Student: The target is a bacteriocin immunity protein from Bacillota: MNQDKKLALIEKVNGLLGDLNKTVETNNEVKTLIQTAYNSINKPEKTTQKYNEISDAIREMNGTFQEVALQKEYQFSPEQNDIINKLRTLSREPMSQKGIGTINGVVW

The starting binder is a nanobody, numbered sequentially along its chain: EVQLVESGGGLVQPGRSLTLSCAASGFTVDTYKMGWYRQAPGKQRELVAAIEFTFTTYADSVKGRFTISRDNAKNSIYLQMNSLRPEDTALYYCAARERGSEKNYWGQGTQVTVSS

Co-folded model of the target and the binder:
Amino acid sequence: MNQDKKLALIEKVNGLLGDLNKTVETNNEVKTLIQTAYNSINKPEKTTQKYNEISDAIREMNGTFQEVALQKEYQFSPEQNDIINKLRTLSREPMSQKGIGTINGVVW
Amino acid sequence: EVQLVESGGGLVQPGRSLTLSCAASGFTVDTYKMGWYRQAPGKQRELVAAIEFTFTTYADSVKGRFTISRDNAKNSIYLQMNSLRPEDTALYYCAARERGSEKNYWGQGTQVTVSS
Repeated sequence: MNQDKKLALIEKVNGLLGDLNKTVETNNEVKTLIQTAYNSINKPEKTTQKYNEISDAIREMNGTFQEVALQKEYQFSPEQNDIINKLRTLSREPMSQKGIGTINGVVW
Repeated sequence: EVQLVESGGGLVQPGRSLTLSCAASGFTVDTYKMGWYRQAPGKQRELVAAIEFTFTTYADSVKGRFTISRDNAKNSIYLQMNSLRPEDTALYYCAARERGSEKNYWGQGTQVTVSS
């Protein structure tokens, strides 16, 4: 994937995180989790590094969302679930672009 | 033409506050990633604070003391700097980056000096 496509994916993910963040109250733990995912993706300075952080950041956030929902600490709305599902789908693209992870012969 | 004009710097005593302003033209501030960077003599330019969408980001050294904000009506961003320390002394730059681009725009900078 070239730099323009990586940048477009990063911006699409950031937009969806922003949309999700708007739906959550300021003092809610879910908002903190969304901020953490955004920071993980955007802390690196280089486009390729940001791109490579997407899958882990979204997987960690969504995993914690599942725990919060199972413990009934937060009820996600249909709108929020739609955004979460879009983020999950987009988060798979960087994983496929990491390839097999064959650097030094290790398969990932 | 993208332009960024900083203001609000000055000489202040430790523990005091300053508000920096950055007026933007040539784009609307809510469509770009906006931020404040600073550079002290002999050091590399470092991120102080950034705002994109509803997210704000801060350097660890300024968390809890500095606040970035955006006013779309005035097409400006601000940096509220509280509890200033001598190590905050630097030239502060407003920065902007169009989403989907790697090109950064910089202002001329405004000097903040914190000294007894």

Tutor: Every structure and outcome here is a computed prediction, with no experimental check behind it.

Student: What happens in the first trial, with G100F in the binder's CDR3?

Tutor: It is predicted to bind worse. Gly100 only grazes the target's Leu7 and Glu11, and with phenylalanine there the binder cannot be placed reliably. A rigid ring may be hard to accommodate, but no contacts are available to confirm that. The starting design remains the incumbent.

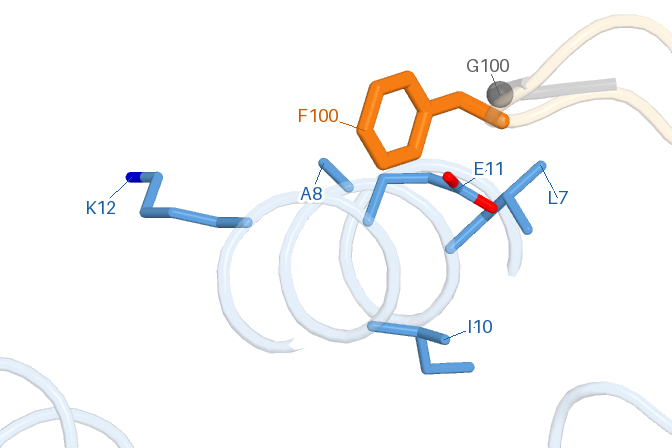
G100F overlaid on the earlier pose near target Leu7 and Glu11, with the old side chain gray, the new one orange and target residues blue. Each close-up shows one of several predicted models, with close polar atoms joined by dashes; the text goes by what most predictions agree on, which may be fewer bonds.

Student: What about F55L+E98R, in CDR2 and CDR3 respectively?

Tutor: The pair comes out far behind in the prediction. The binder's Phe55 lies against the target's helical residues Leu17, Gly18, Asn21, Ile34, Gln35 and Tyr38, whereas binder Glu98 has no steady partner. The variant has no dependable pose. Losing the ring is the likelier cause, though the charge reversal could contribute.

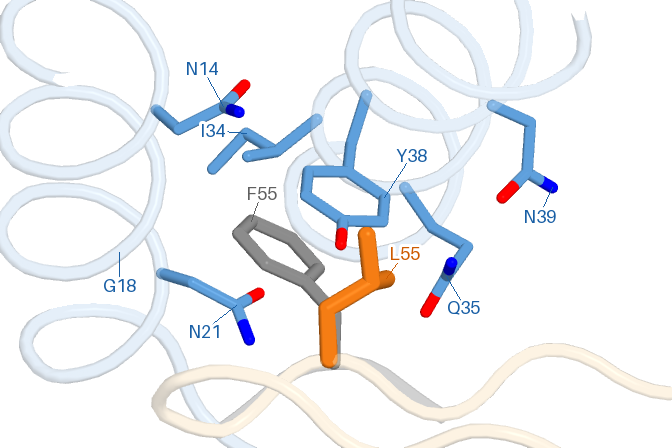
F55L overlaid on the earlier pose, with target Asn21, Ile34, Gln35 and Tyr38.

Student: And T54W+R99Y, in the same two loops?

Tutor: That underperforms badly in silico. In the incumbent, Thr54 hydrogen-bonds to target Asn21 and touches Lys22, while binder Arg99 rests against target Glu11. The mutations replace a small hydroxyl-bearing residue and a positive charge with bulky aromatics. The pose becomes uncertain, and their effects cannot be separated.

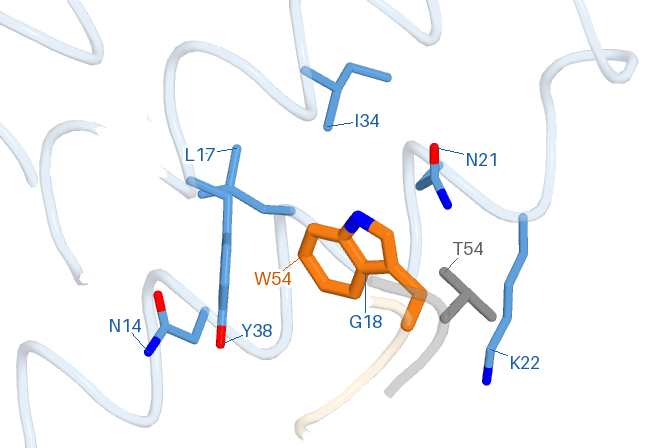
T54W beside target Gly18, Asn21 and Lys22.

Student: How does F53I in CDR2 fare?

Tutor: It is inferior by the score. The binder's Phe53 covers target Asn14 and Gly15, and the variant finds no convincing placement. Glycine leaves a helix's backbone exposed, and a flat ring probably suits that surface better than branched isoleucine does.

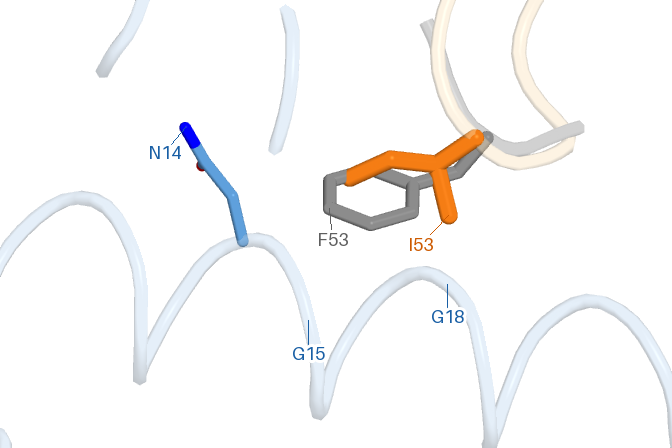
F53I near target Asn14, Gly15 and Gly18.

Student: What does E52F do next door?

Tutor: It is predicted to be very damaging. The binder's Glu52 hydrogen-bonds to target Tyr38 but also sits near the target's Glu11, another negative charge. Phenylalanine removes both the charge and the bonding group, and the pose becomes unreliable. The bond may outweigh the repulsion, or the ring may be too large.

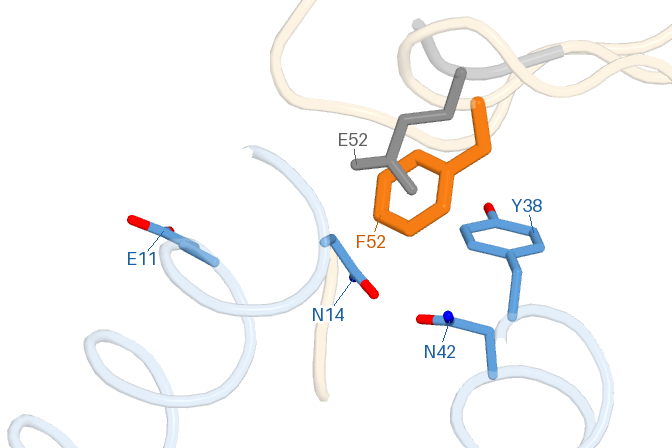
E52F with target Glu11, Asn14 and Tyr38.

Student: And F53G?

Tutor: This variant is predicted to bind far worse. Glycine leaves no side chain to cover target Asn14 and Gly15, and it may also loosen the loop. Without a trustworthy pose, both explanations remain inferences.

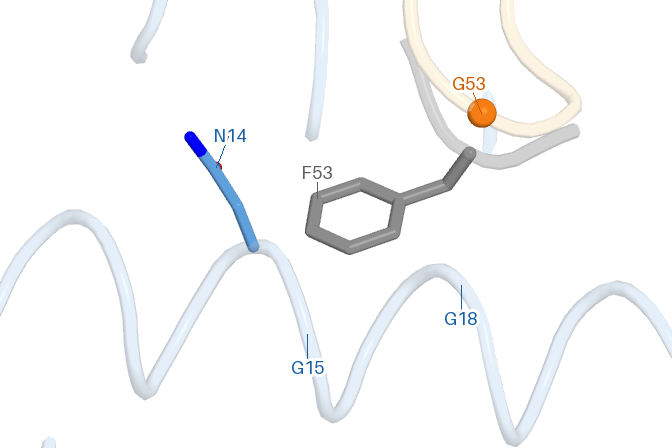
F53G opposite target Asn14, Gly15 and Gly18.

Student: What about F53Y?

Tutor: Tyrosine comes out ahead in the prediction, giving a new incumbent. Tyr53 keeps a ring against target Asn14 and Gly15 and also reaches Tyr38. The pose shifts, and binder Thr54 settles against target Gly18, bonding to that residue's backbone while its own backbone bonds to target Asn21. Binder Glu52 is no longer close to target Glu11, though binder Glu102 loses its hydrogen bond to target Thr47. The gain may come from this reseating of CDR2 as a whole.

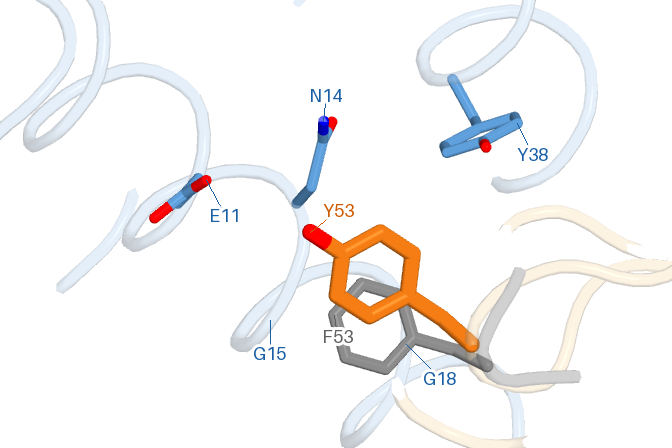
F53Y among target Asn14, Gly15, Gly18 and Tyr38.

Student: With Tyr53 in place, what does E52D do?

Tutor: It outperforms the incumbent in silico and is carried forward. Asp52, one carbon shorter, keeps the hydrogen bond to target Tyr38 and now nestles against that residue. The pose shifts again, letting binder Tyr53 hydrogen-bond to both the side chain and backbone of target Glu11, and binder Glu102 to target Gln3. These gains apparently outweigh having an acid near Glu11 again and looser packing between binder Thr54 and target Gly18.

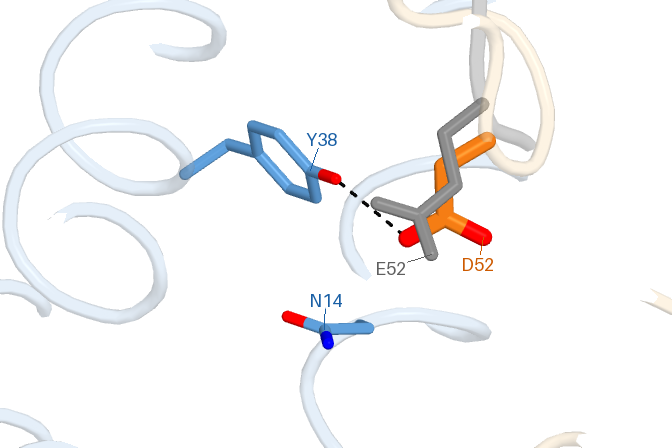
E52D beside target Asn14 and Tyr38.

Student: How does D52P compare?

Tutor: It is far inferior by the score. Proline's side chain cannot hydrogen-bond to target Tyr38, and its constrained backbone could distort CDR2. The variant's placement is too uncertain to tell which matters.

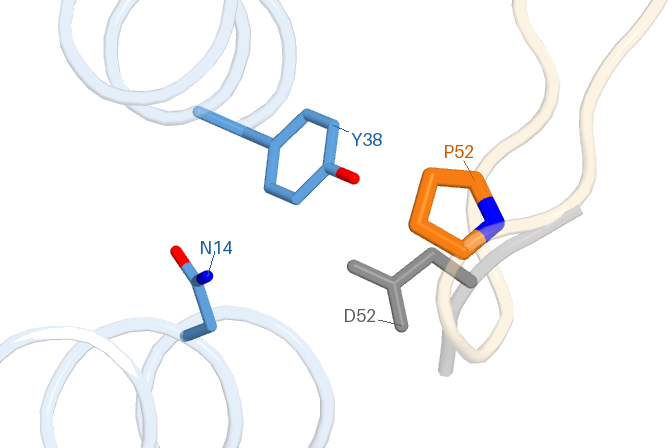
D52P overlaid on the earlier pose, with target Asn14 and Tyr38.

Student: And Y53I?

Tutor: Isoleucine is predicted to bind worse. It still touches target Asn14 but gives up Gly15 and the hydrogen bonds to Glu11. Neighbouring Thr54 in the binder also loses its backbone-mediated bonds with target Gly18 and Asn21, which suggests that tyrosine helps position the loop around it.

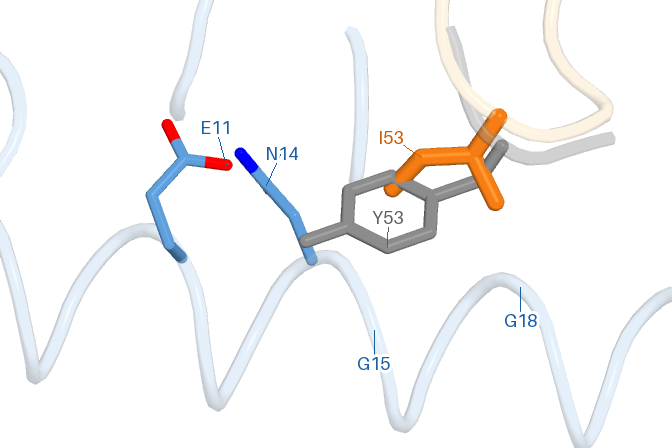
Y53I near target Glu11, Asn14, Gly15 and Gly18.

Student: What comes of T57N+G100L, in CDR2 and CDR3?

Tutor: Together they are predicted to bind far better, and both join the incumbent. Binder Thr57 only skims target Tyr38 and Asn39, whereas Asn57, with its longer-reaching amide, hydrogen-bonds to Asn39. Binder Leu100 lays a hydrophobic side chain against target Leu7 and Glu11, where glycine offers almost nothing. The bond from binder Glu102 to target Gln3 is lost. Each mutation adds a plausible contact, so neither can take sole credit.

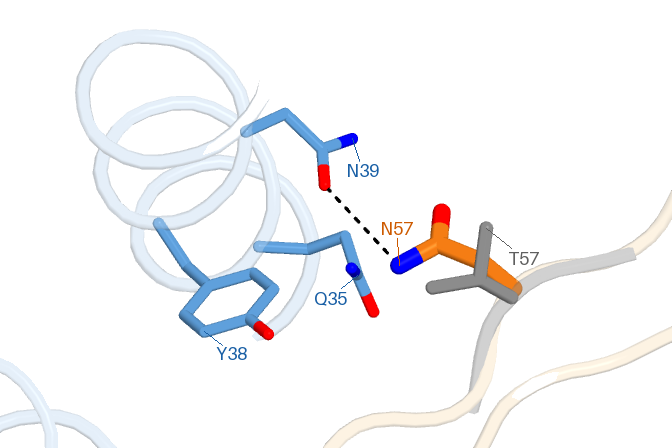
T57N with target Gln35, Tyr38 and Asn39.

Student: What about Y53F+F55L on that background?

Tutor: The combination falls far behind in the prediction. Phe53 still covers target Asn14 and Gly15 but lacks the hydroxyl to bond with Glu11. The smaller Leu55 no longer reaches target Ile34 or Gln35. Binder Asn57 also loses its bond to target Asn39, and binder Glu102 its contact with target Leu7. Either mutation, or both, could be responsible.

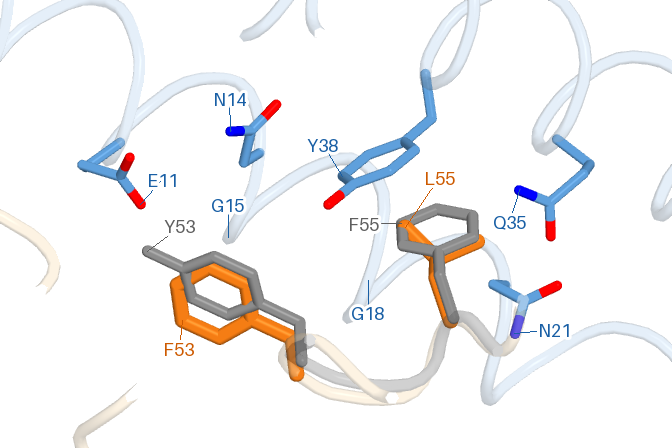
Y53F+F55L among target Glu11, Asn14, Gly15, Gln35 and Tyr38.

Student: How does T54Y fare?

Tutor: It underperforms by a wide margin in silico. Tyr54 stays against target Gly18 and Lys22 and gains a hydrogen bond to Lys22. However, it forfeits threonine's bonds to target Asn21 and the Gly18 backbone, and binder Asn57 loses its bond to target Asn39. This spot seems to need a hydroxyl held close to the loop, and tyrosine carries its own much farther out.

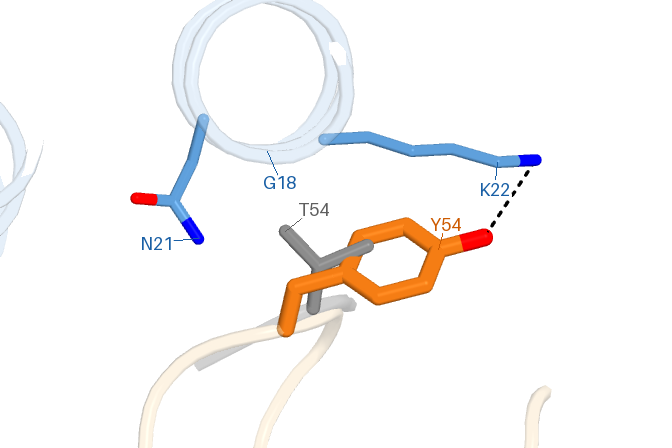
T54Y beside target Gly18, Asn21 and Lys22.

Student: And F55L+T56R, both in CDR2?

Tutor: That pair is predicted to be highly damaging. Leu55 keeps most of phenylalanine's partners but misses target Ile34, and the bond from binder Asn57 to target Asn39 disappears again. Binder Thr56 only brushes target Gln35, whereas Arg56 bonds to it, though through the backbone and not the charged group. Poorer packing at position 55 is a reasonable suspect, but this trial does not isolate it.

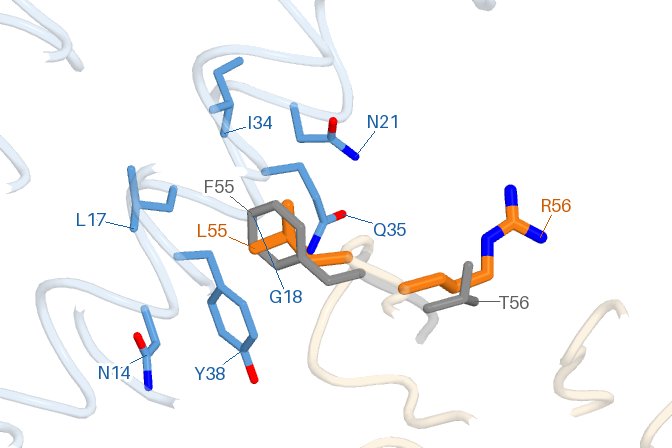
F55L+T56R with target Leu17, Ile34, Gln35 and Tyr38.

Student: What does K33W+F55S do, in CDR1 and CDR2?

Tutor: By the score, it is greatly inferior. Binder Lys33 leans on Trp108 in a target loop, and tryptophan puts a much broader group in its place. Serine, meanwhile, is probably too small and polar to fill the space of binder Phe55. No reliable pose emerges, so the contacts cannot apportion the loss.

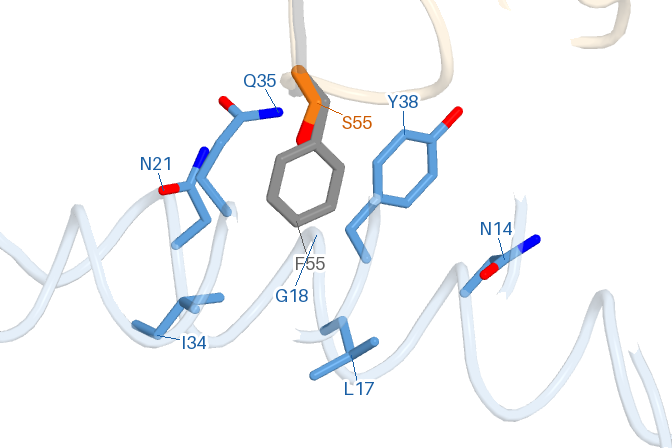
F55S overlaid on the earlier pose, with target Leu17, Asn21, Ile34 and Tyr38.

Student: And F55M by itself?

Tutor: Methionine is predicted to bind far worse. It keeps contact with target Gly18, Asn21, Gln35 and Tyr38 but loses the hydrophobic Leu17 and Ile34. A new backbone bond from binder Thr56 to target Gln35 does not compensate. This trial isolates position 55 and suggests that a flexible hydrophobic chain cannot fill the site as the ring does.

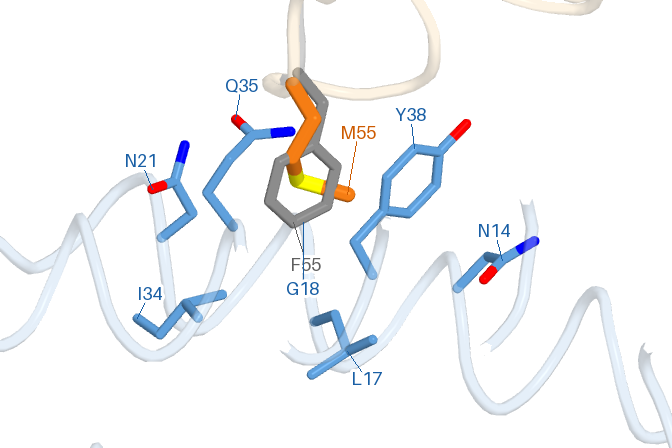
F55M among target Leu17, Gly18, Asn21, Ile34, Gln35 and Tyr38.

Student: Which design is best overall?

Tutor: The one carrying E52D+F53Y+T57N+G100L, which is predicted to bind far better than the start and has a confidently modelled interface: EVQLVESGGGLVQPGRSLTLSCAASGFTVDTYKMGWYRQAPGKQRELVAAIDYTFTNYADSVKGRFTISRDNAKNSIYLQMNSLRPEDTALYYCAARERLSEKNYWGQGTQVTVSS

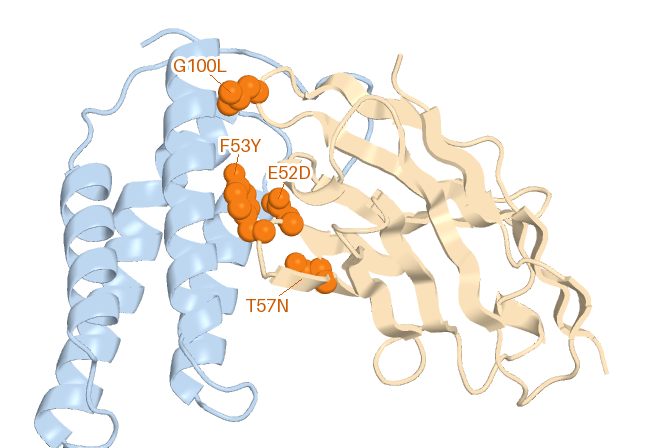
The whole final complex, with the target pale blue, the binder pale orange and the side chains that differ from the start as orange spheres.

Student: So what does this target want from a binder?

Tutor: The predictions favor a CDR2 fitted closely to the target's helices. Binder position 55 does best as phenylalanine, reaching target Leu17 and Ile34. Position 53 prefers tyrosine, with its ring over target Asn14 and Gly15 and its hydroxyl available to Glu11. Beside it, short polar side chains are favored: Asp52 for target Tyr38, and Thr54 for target Gly18 and Asn21.

Around that core, the predictions favor Asn57 and Leu100 as a pair, offering an amide to target Asn39 and an aliphatic surface to target Leu7 and Glu11. In the final model, binder Arg99 also forms a salt bridge with target Glu11, binder Glu102 bonds to target Thr47, and binder Lys33, Tyr37, Ala95 and Arg97 surround target Trp108, although no trial changes any of these alone.

The changes to avoid, by these predictions, are giving up the ring at binder position 53 or 55, putting a large aromatic at 52 or 54, placing proline at 52 and, at least in the starting design, using phenylalanine at 100.